Interviewer: A methionine on a target helix sits in the middle of this site, on a bacterial Activator of Hsp90 ATPase homologue 1/2-like C-terminal domain-containing protein.

The target sequence is: MKTIYTIGEDKKTLIAERSFTAPLEKVWAAWTDSDLLEKWWAPAPWMARTKSFEFKEGGAWHYYMEGPEGEKHWCLNSYLIITPLASFTAVDSFCDEDGKVNEDLPTSHWEVQFDEEGDTVKIIVTTTYASEKDLGVVTDMGMKEGFNQGLDQLEALLAG

The starting minibinder, 84 residues long, is: MSNSDKIEEYRRRVDYLMKRLKEAYENPENNEEDFREIYRAVRKLRREVEEFLESSDLTPEEREELKELRRLLELMEYLPSYGR

Predicted starting complex, target first:
Amino acid sequence: MKTIYTIGEDKKTLIAERSFTAPLEKVWAAWTDSDLLEKWWAPAPWMARTKSFEFKEGGAWHYYMEGPEGEKHWCLNSYLIITPLASFTAVDSFCDEDGKVNEDLPTSHWEVQFDEEGDTVKIIVTTTYASEKDLGVVTDMGMKEGFNQGLDQLEALLAG
Amino acid sequence: MSNSDKIEEYRRRVDYLMKRLKEAYENPENNEEDFREIYRAVRKLRREVEEFLESSDLTPEEREELKELRRLLELMEYLPSYGR
Repeated sequence: MKTIYTIGEDKKTLIAERSFTAPLEKVWAAWTDSDLLEKWWAPAPWMARTKSFEFKEGGAWHYYMEGPEGEKHWCLNSYLIITPLASFTAVDSFCDEDGKVNEDLPTSHWEVQFDEEGDTVKIIVTTTYASEKDLGVVTDMGMKEGFNQGLDQLEALLAG
Repeated sequence: MSNSDKIEEYRRRVDYLMKRLKEAYENPENNEEDFREIYRAVRKLRREVEEFLESSDLTPEEREELKELRRLLELMEYLPSYGR
């Protein structure tokens, strides 16, 4: 299936929509279980590696992207509101190994919605940056292309 | 070479690497070697910019522009986690 991207009227929000043929519970688990996230989240050849994971309001996913030369780039996804099998919100940040947020790099607010439609689940990912400039910079570096590769990896995971 | 000329050179190299990185994600089939080359160049350029920031007599405007280039290079290193 194809991913559809829309820029919000505020020019700092990116909305991605994609449908998966899979049970809702399986799709939900793929976004909310670190063992599963590690299998699809990072576009190949990169791999996500979890330091700690607590999927609850106020919890976080503290992990790094590992590159093919052993590079480590630390990330923190801090969960805000969780409505099981329906949606969750989080703040996505770059950080260090100890979880200290790098305030010089962009942060974003994520809302992930799960809409069951027959035998498919439509995922709506709404990502909001602090500014139009921040959204522009990450898109110019290939953010949409990398995310689409991750979603292709998720589609393959769900099919297996 | 003047500070302004050097900063313009750095900007061109940053823009080129951003373009290369976006193109690599568009064609993921054979991209491991491309990503290796691109990220090595990003790290090298970041260190050059950092050294220039530390060792050069810069105006406040020149310093701010270099800090922005450093920030873009650092962000490119994190891109796999942000390439969503």

How do they meet?

Designer: All structures and binding outcomes here are computed predictions, and none is an experimental measurement. That methionine, Met141, touches the binder's first and third helices. The second helix lies along the target's Pro45, Trp46 and Pro68. Each mutant is compared with the parent sequence, the best design up to that point.

Interviewer: What does lysine 22 to asparagine do in the binder's first helix?

Designer: It is computed to be strongly unfavorable. Lysine rests against the target's Gly142 and Glu145, which asparagine only grazes. A long, positive side chain probably suits this acidic stretch, and Lys22 stays.

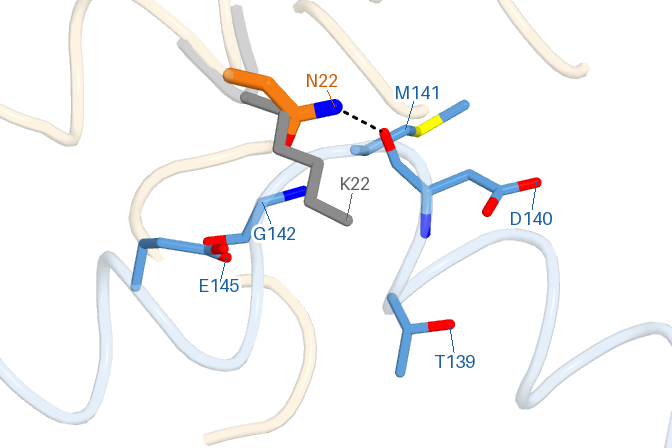
Lysine 22 to asparagine, with the old side chain gray, the new one orange, and target residues including Gly142 and Glu145 blue. These views use one predicted model apiece and draw its polar contacts as dashes; only those that persist from model to model count as bonds in the text.

Interviewer: And tyrosine 82 to glycine, in the tail?

Designer: That swap is computed to be favorable and enters the parent sequence. It gives up ring contacts with the target's Phe94, Tyr129 and Val138, but binder Leu79 now reaches target Val138 and Met143. Removing the ring may let the third helix settle differently.

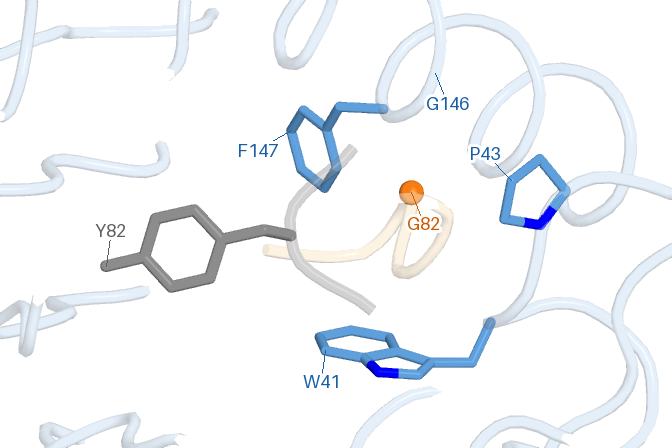
Tyrosine 82 to glycine, with the old binder overlaid on the new pose, near target Trp41, Pro43 and Phe147.

Interviewer: How about phenylalanine 35 to isoleucine, in the second helix?

Designer: The computed effect is neutral, so the parent sequence stands. Either side chain lies against the target's Pro45, which suggests that this contact needs no aromatic ring.

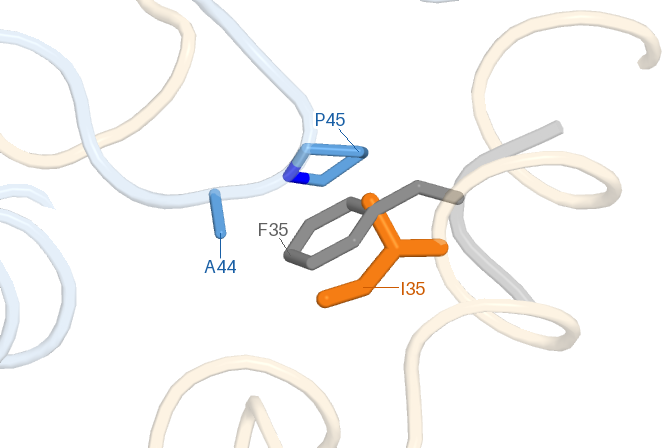
Phenylalanine 35 to isoleucine beside target Ala44 and Pro45.

Interviewer: Suppose phenylalanine 35 to leucine comes with leucine 75 to tyrosine, in the third helix.

Designer: The pair is computed to be unfavorable and is dropped. Binder Leu35 still meets target Pro45. Tyrosine keeps the target's Pro106 and Met141 but trades Phe94 for Leu105 and Val137. A larger ring with a polar tip may fit this nonpolar patch poorly, though neither swap appears alone.

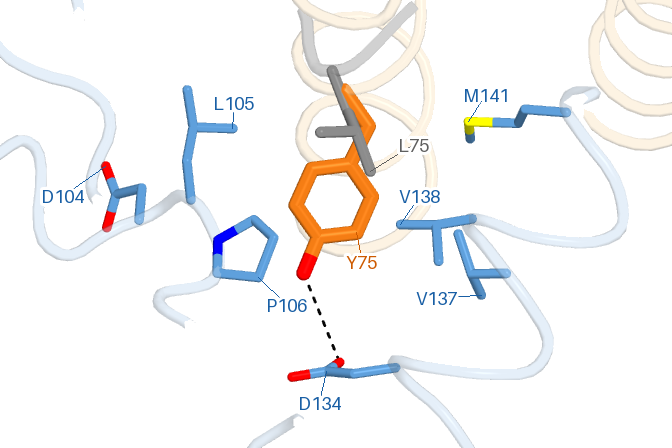
Leucine 75 to tyrosine among target Leu105, Pro106, Val137 and Met141.

Interviewer: What about tyrosine 39 to isoleucine with glutamate 77 to asparagine?

Designer: Together they are computed to be neutral, and neither is kept. In the second helix, isoleucine retains target Trp46 and adds Pro68. In the third, asparagine stays against target His73 and gains a backbone hydrogen bond to it. Binder Arg43 loses its salt bridge to target Glu71, so gains and losses may cancel.

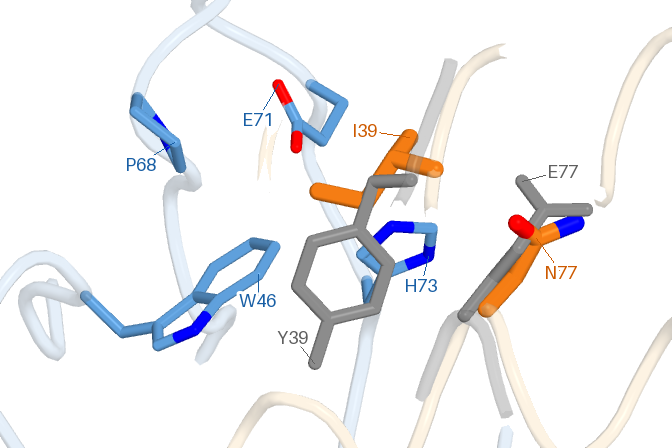
Tyrosine 39 to isoleucine and glutamate 77 to asparagine, with target Trp46, Pro68, Glu71 and His73.

Interviewer: And leucine 21 to phenylalanine plus leucine 72 to phenylalanine?

Designer: This mutant is computed to be highly unfavorable, so both leucines stay. Position 21, in the first helix, still just brushes target Met141, and position 72, in the third, still meets Val137 and Met141. Those contacts don't explain the drop. Contacts with target Glu69 and Glu145 are lost elsewhere, so the added bulk may shift the binder.

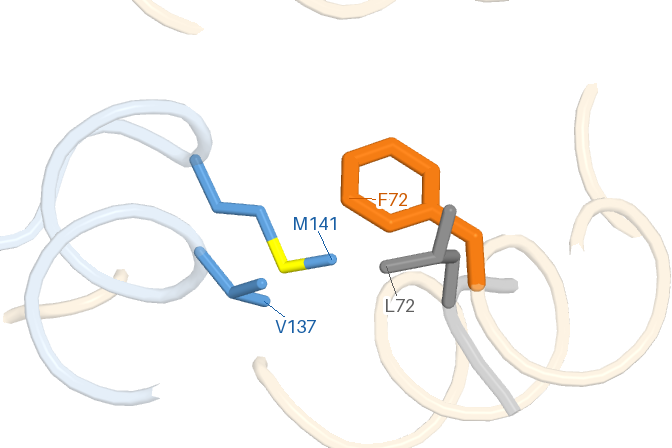
Leucine 72 to phenylalanine beside target Val137 and Met141.

Interviewer: What happens with leucine 79 to phenylalanine, late in the third helix?

Designer: It is computed to make little difference and isn't adopted. The ring holds the target's Val138 and Met143 while letting go of Met141. Either hydrophobic side chain seems acceptable in this parent sequence.

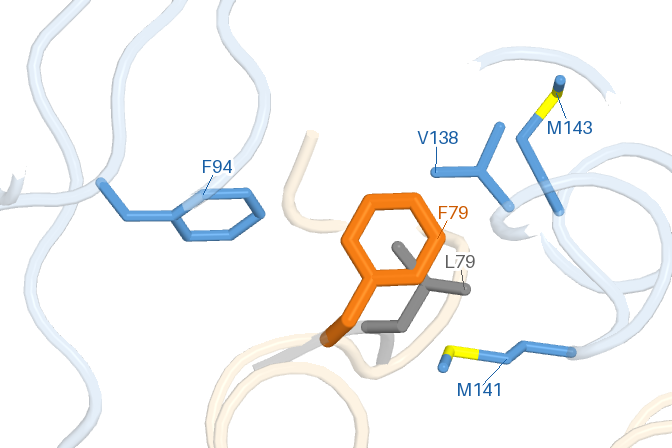
Leucine 79 to phenylalanine among target Phe94, Val138, Met141 and Met143.

Interviewer: How does glutamate 68 to arginine fare with leucine 72 to alanine?

Designer: The result is computed to be very unfavorable, and both third-helix swaps are discarded. Glutamate forms a salt bridge with the target's Lys133, whereas arginine, positive like that lysine, finds no lasting partner. Alanine loses target Val137 and hardly reaches Met141. Either loss could contribute.

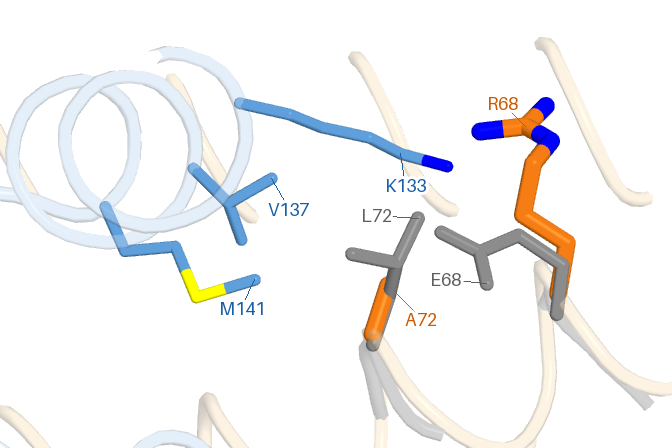
Leucine 72 to alanine and glutamate 68 to arginine, with target Lys133, Val137 and Met141.

Interviewer: What if glutamate 68 to arginine is paired with glutamate 26 to glutamine instead?

Designer: That is computed to be unfavorable, leaving the parent sequence unchanged. In the first helix, glutamine stays against target Glu145 and removes a close pairing of negative charges, which ought to be harmless. The bridge to target Lys133 disappears again, making the arginine the common suspect, although it is never isolated.

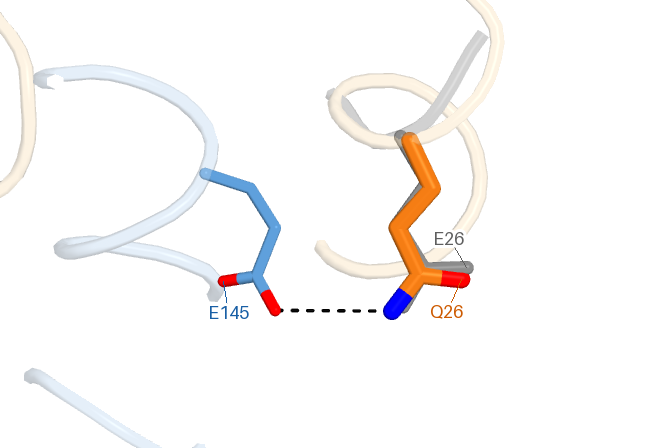
Glutamate 26 to glutamine beside target Glu145.

Interviewer: And tyrosine 39 to isoleucine with tyrosine 78 to glutamine?

Designer: They are computed to be neutral and aren't carried forward. Isoleucine keeps target Trp46. Glutamine, in the third helix, keeps the target's His73 and Phe94 but loses Leu105, so a long polar side chain can apparently cover part of the ring's role.

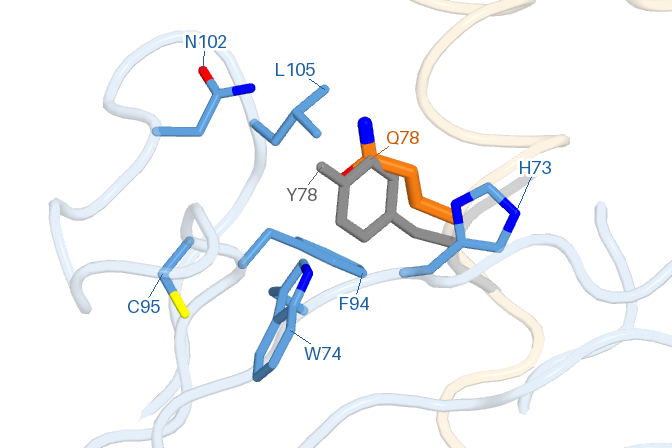
Tyrosine 78 to glutamine near target His73, Phe94 and Leu105.

Interviewer: What comes of arginine 36 to lysine with leucine 72 to glutamate?

Designer: No real change is computed, and the parent sequence holds. Lysine, in the second helix, keeps target Pro68 and adds Glu69. Glutamate only skims the target's Val137 and Met141, while binder Arg71 gains target Pro106. Close nonpolar contact at position 72 thus looks dispensable here, so losing it can't simply explain the alanine mutant.

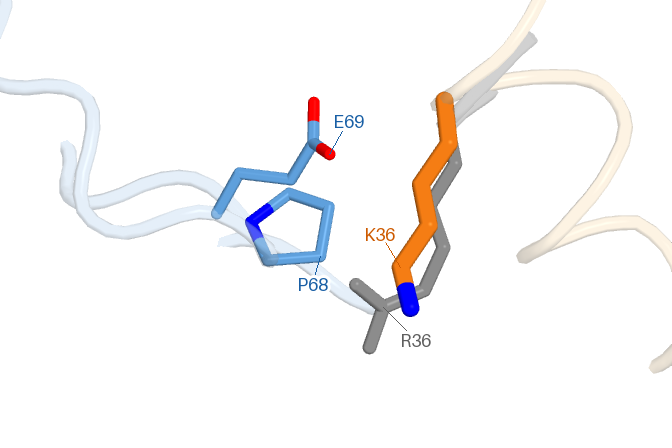
Arginine 36 to lysine beside target Pro68 and Glu69.

Interviewer: What does tyrosine 39 to isoleucine do alone?

Designer: By itself it is computed to be neutral, so tyrosine stays. Both residues touch the target's Trp46, which seems content with either nonpolar surface. A new salt bridge from binder Arg84 to target Asp92 brings no evident benefit.

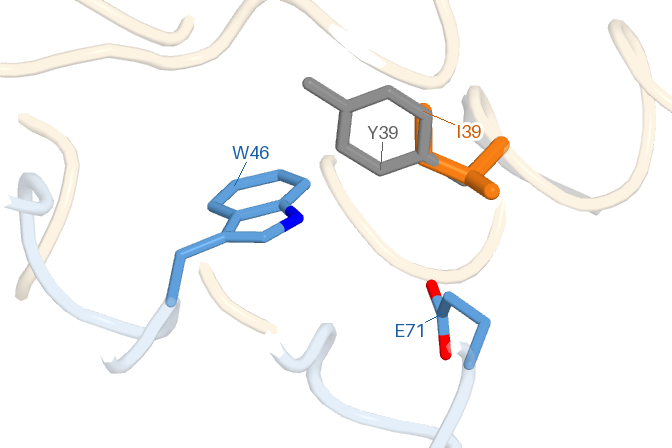
Tyrosine 39 to isoleucine with target Trp46 and Glu71.

Interviewer: How about proline 80 to threonine with arginine 84 to methionine?

Designer: This pair is computed to be favorable, and both join the parent sequence. Threonine, near the end of the third helix, has less contact with target Trp46 than proline does. In the tail, position 84 leaves the target's Trp110 for Gly142 and Met143, and binder Leu21 closes onto target Met141. A less constrained backbone or an uncharged tail side chain could help, but the credit can't be divided.

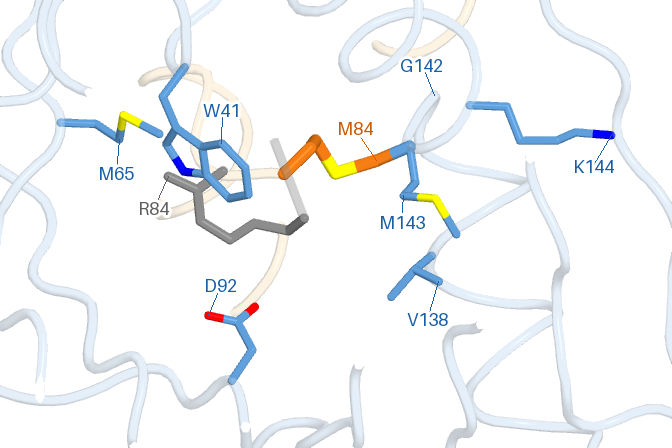
Arginine 84 to methionine near target Trp41, Asp92, Gly142 and Met143.

Interviewer: And arginine 36 to lysine alone, on this parent sequence?

Designer: Its computed effect is neutral, and arginine remains. Lysine keeps target Pro68 but gives up the salt bridge that arginine now makes with Glu69. That bridge seems to add little, perhaps because binder Arg40 pairs with the same glutamate.

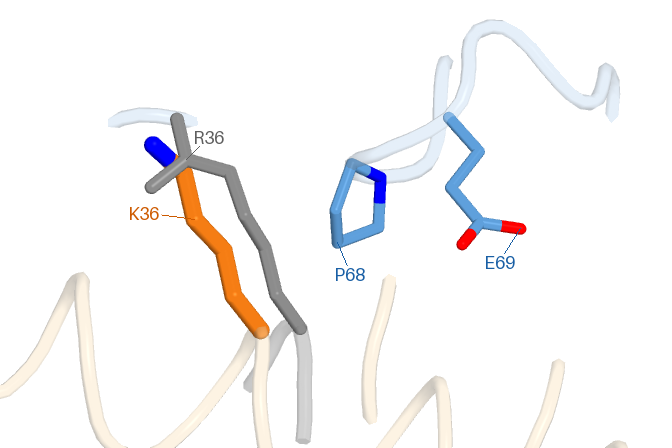
Arginine 36 to lysine, shown with target Pro68 and Glu69.

Interviewer: What about glutamate 29 to valine with tyrosine 78 to leucine?

Designer: These swaps are computed to be strongly unfavorable and are set aside. Early in the second helix, valine loses glutamate's contact with target Ala44. Leucine keeps the target's His73 and Phe94 but loses Leu105 and, having no hydroxyl, the hydrogen bond to the Cys95 backbone. Glutamine is tolerated at position 78 in an earlier parent sequence, so losing tyrosine may not be the whole cause.

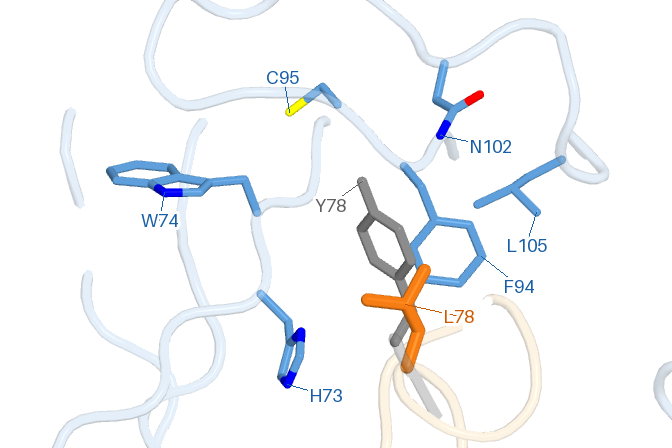
Tyrosine 78 to leucine among target His73, Phe94, Cys95 and Leu105.

Interviewer: Suppose leucine 79 to phenylalanine comes with methionine 84 to glutamine.

Designer: The combination is computed to be favorable and becomes the parent sequence. Leucine here meets only target Met141, whereas the ring spans Val138, Met141 and Met143, a plausible match for a broad nonpolar side chain. Glutamine sits loosely, giving up methionine's hold on target Gly142 and Met143. Hydrogen bonds also appear from binder Lys22 to the target's Thr139 backbone and from binder Ser81 to target His73. Phenylalanine alone is neutral in the earlier setting, so the gain may depend on its neighbors.

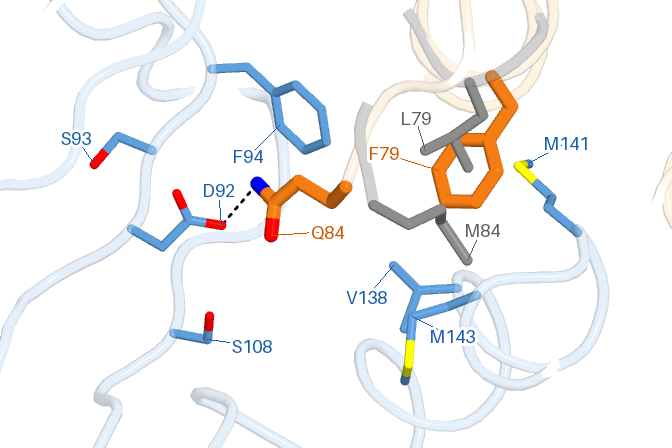
Methionine 84 to glutamine and leucine 79 to phenylalanine, with target Phe94, Val138, Met141 and Met143.

Interviewer: What does glutamate 32 to aspartate do in the second helix?

Designer: It is computed to be neutral and isn't kept. The shorter side chain scarcely reaches the target's Pro45, where glutamate rests, suggesting that this contact matters little.

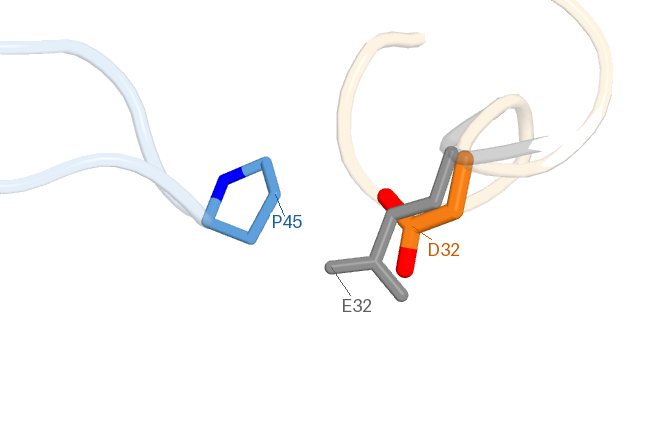
Glutamate 32 to aspartate beside target Pro45.

Interviewer: And leucine 21 to glutamine with glutamate 29 to valine?

Designer: That mutant is computed to be highly unfavorable and is dropped. Glutamine replaces nonpolar contact with target Met141 by a hydrogen bond to its backbone, and valine again loses target Ala44. Binder Lys22 also loses its hydrogen bond to target Thr139 and its salt bridge to Glu145. The valine is a recurring suspect, but disturbing the first helix could matter as much.

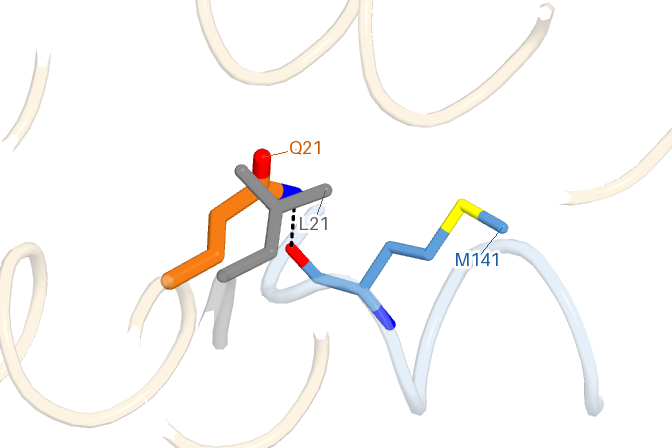
Leucine 21 to glutamine beside target Met141.

Interviewer: Which design is best overall?

Designer: The one carrying leucine 79 to phenylalanine, proline 80 to threonine, tyrosine 82 to glycine and, by way of methionine, arginine 84 to glutamine. It is computed to be far more favorable than the start, with a confidently predicted interface.

Its sequence is: MSNSDKIEEYRRRVDYLMKRLKEAYENPENNEEDFREIYRAVRKLRREVEEFLESSDLTPEEREELKELRRLLELMEYFTSGGQ

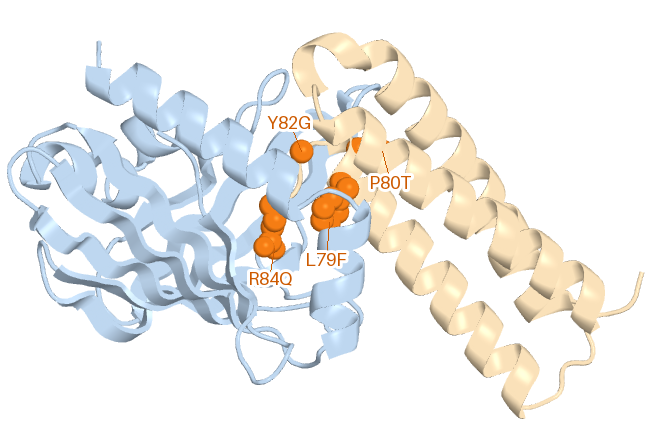
The whole final complex, with the target pale blue, the binder pale orange, and side chains that differ from the start as orange spheres.

Interviewer: So what does this target want from a binder?

Designer: The predictions favor nonpolar side chains around the target's Met141, supplied by binder Met18, Leu21, Leu72, Leu75, Met76 and Phe79. Around that center they favor complementary charges, with binder Lys22 facing target Glu145 and, less certainly, binder Glu68 facing target Lys133. Binder Tyr78 covers the target's His73 and Phe94, where glutamine also seems tolerated. At the chain's end they favor glycine over tyrosine at position 82, and Phe79, Thr80 and Gln84 as a set. Binder positions 32, 35, 36 and 39 accept modest swaps.

The clearest thing to avoid is shortening binder Lys22 to asparagine. On the evidence of paired swaps only, the predictions also lean against arginine at 68, valine at 29, leucine at 78, glutamine at 21, alanine at 72, and aromatic rings at 21, 72 or 75.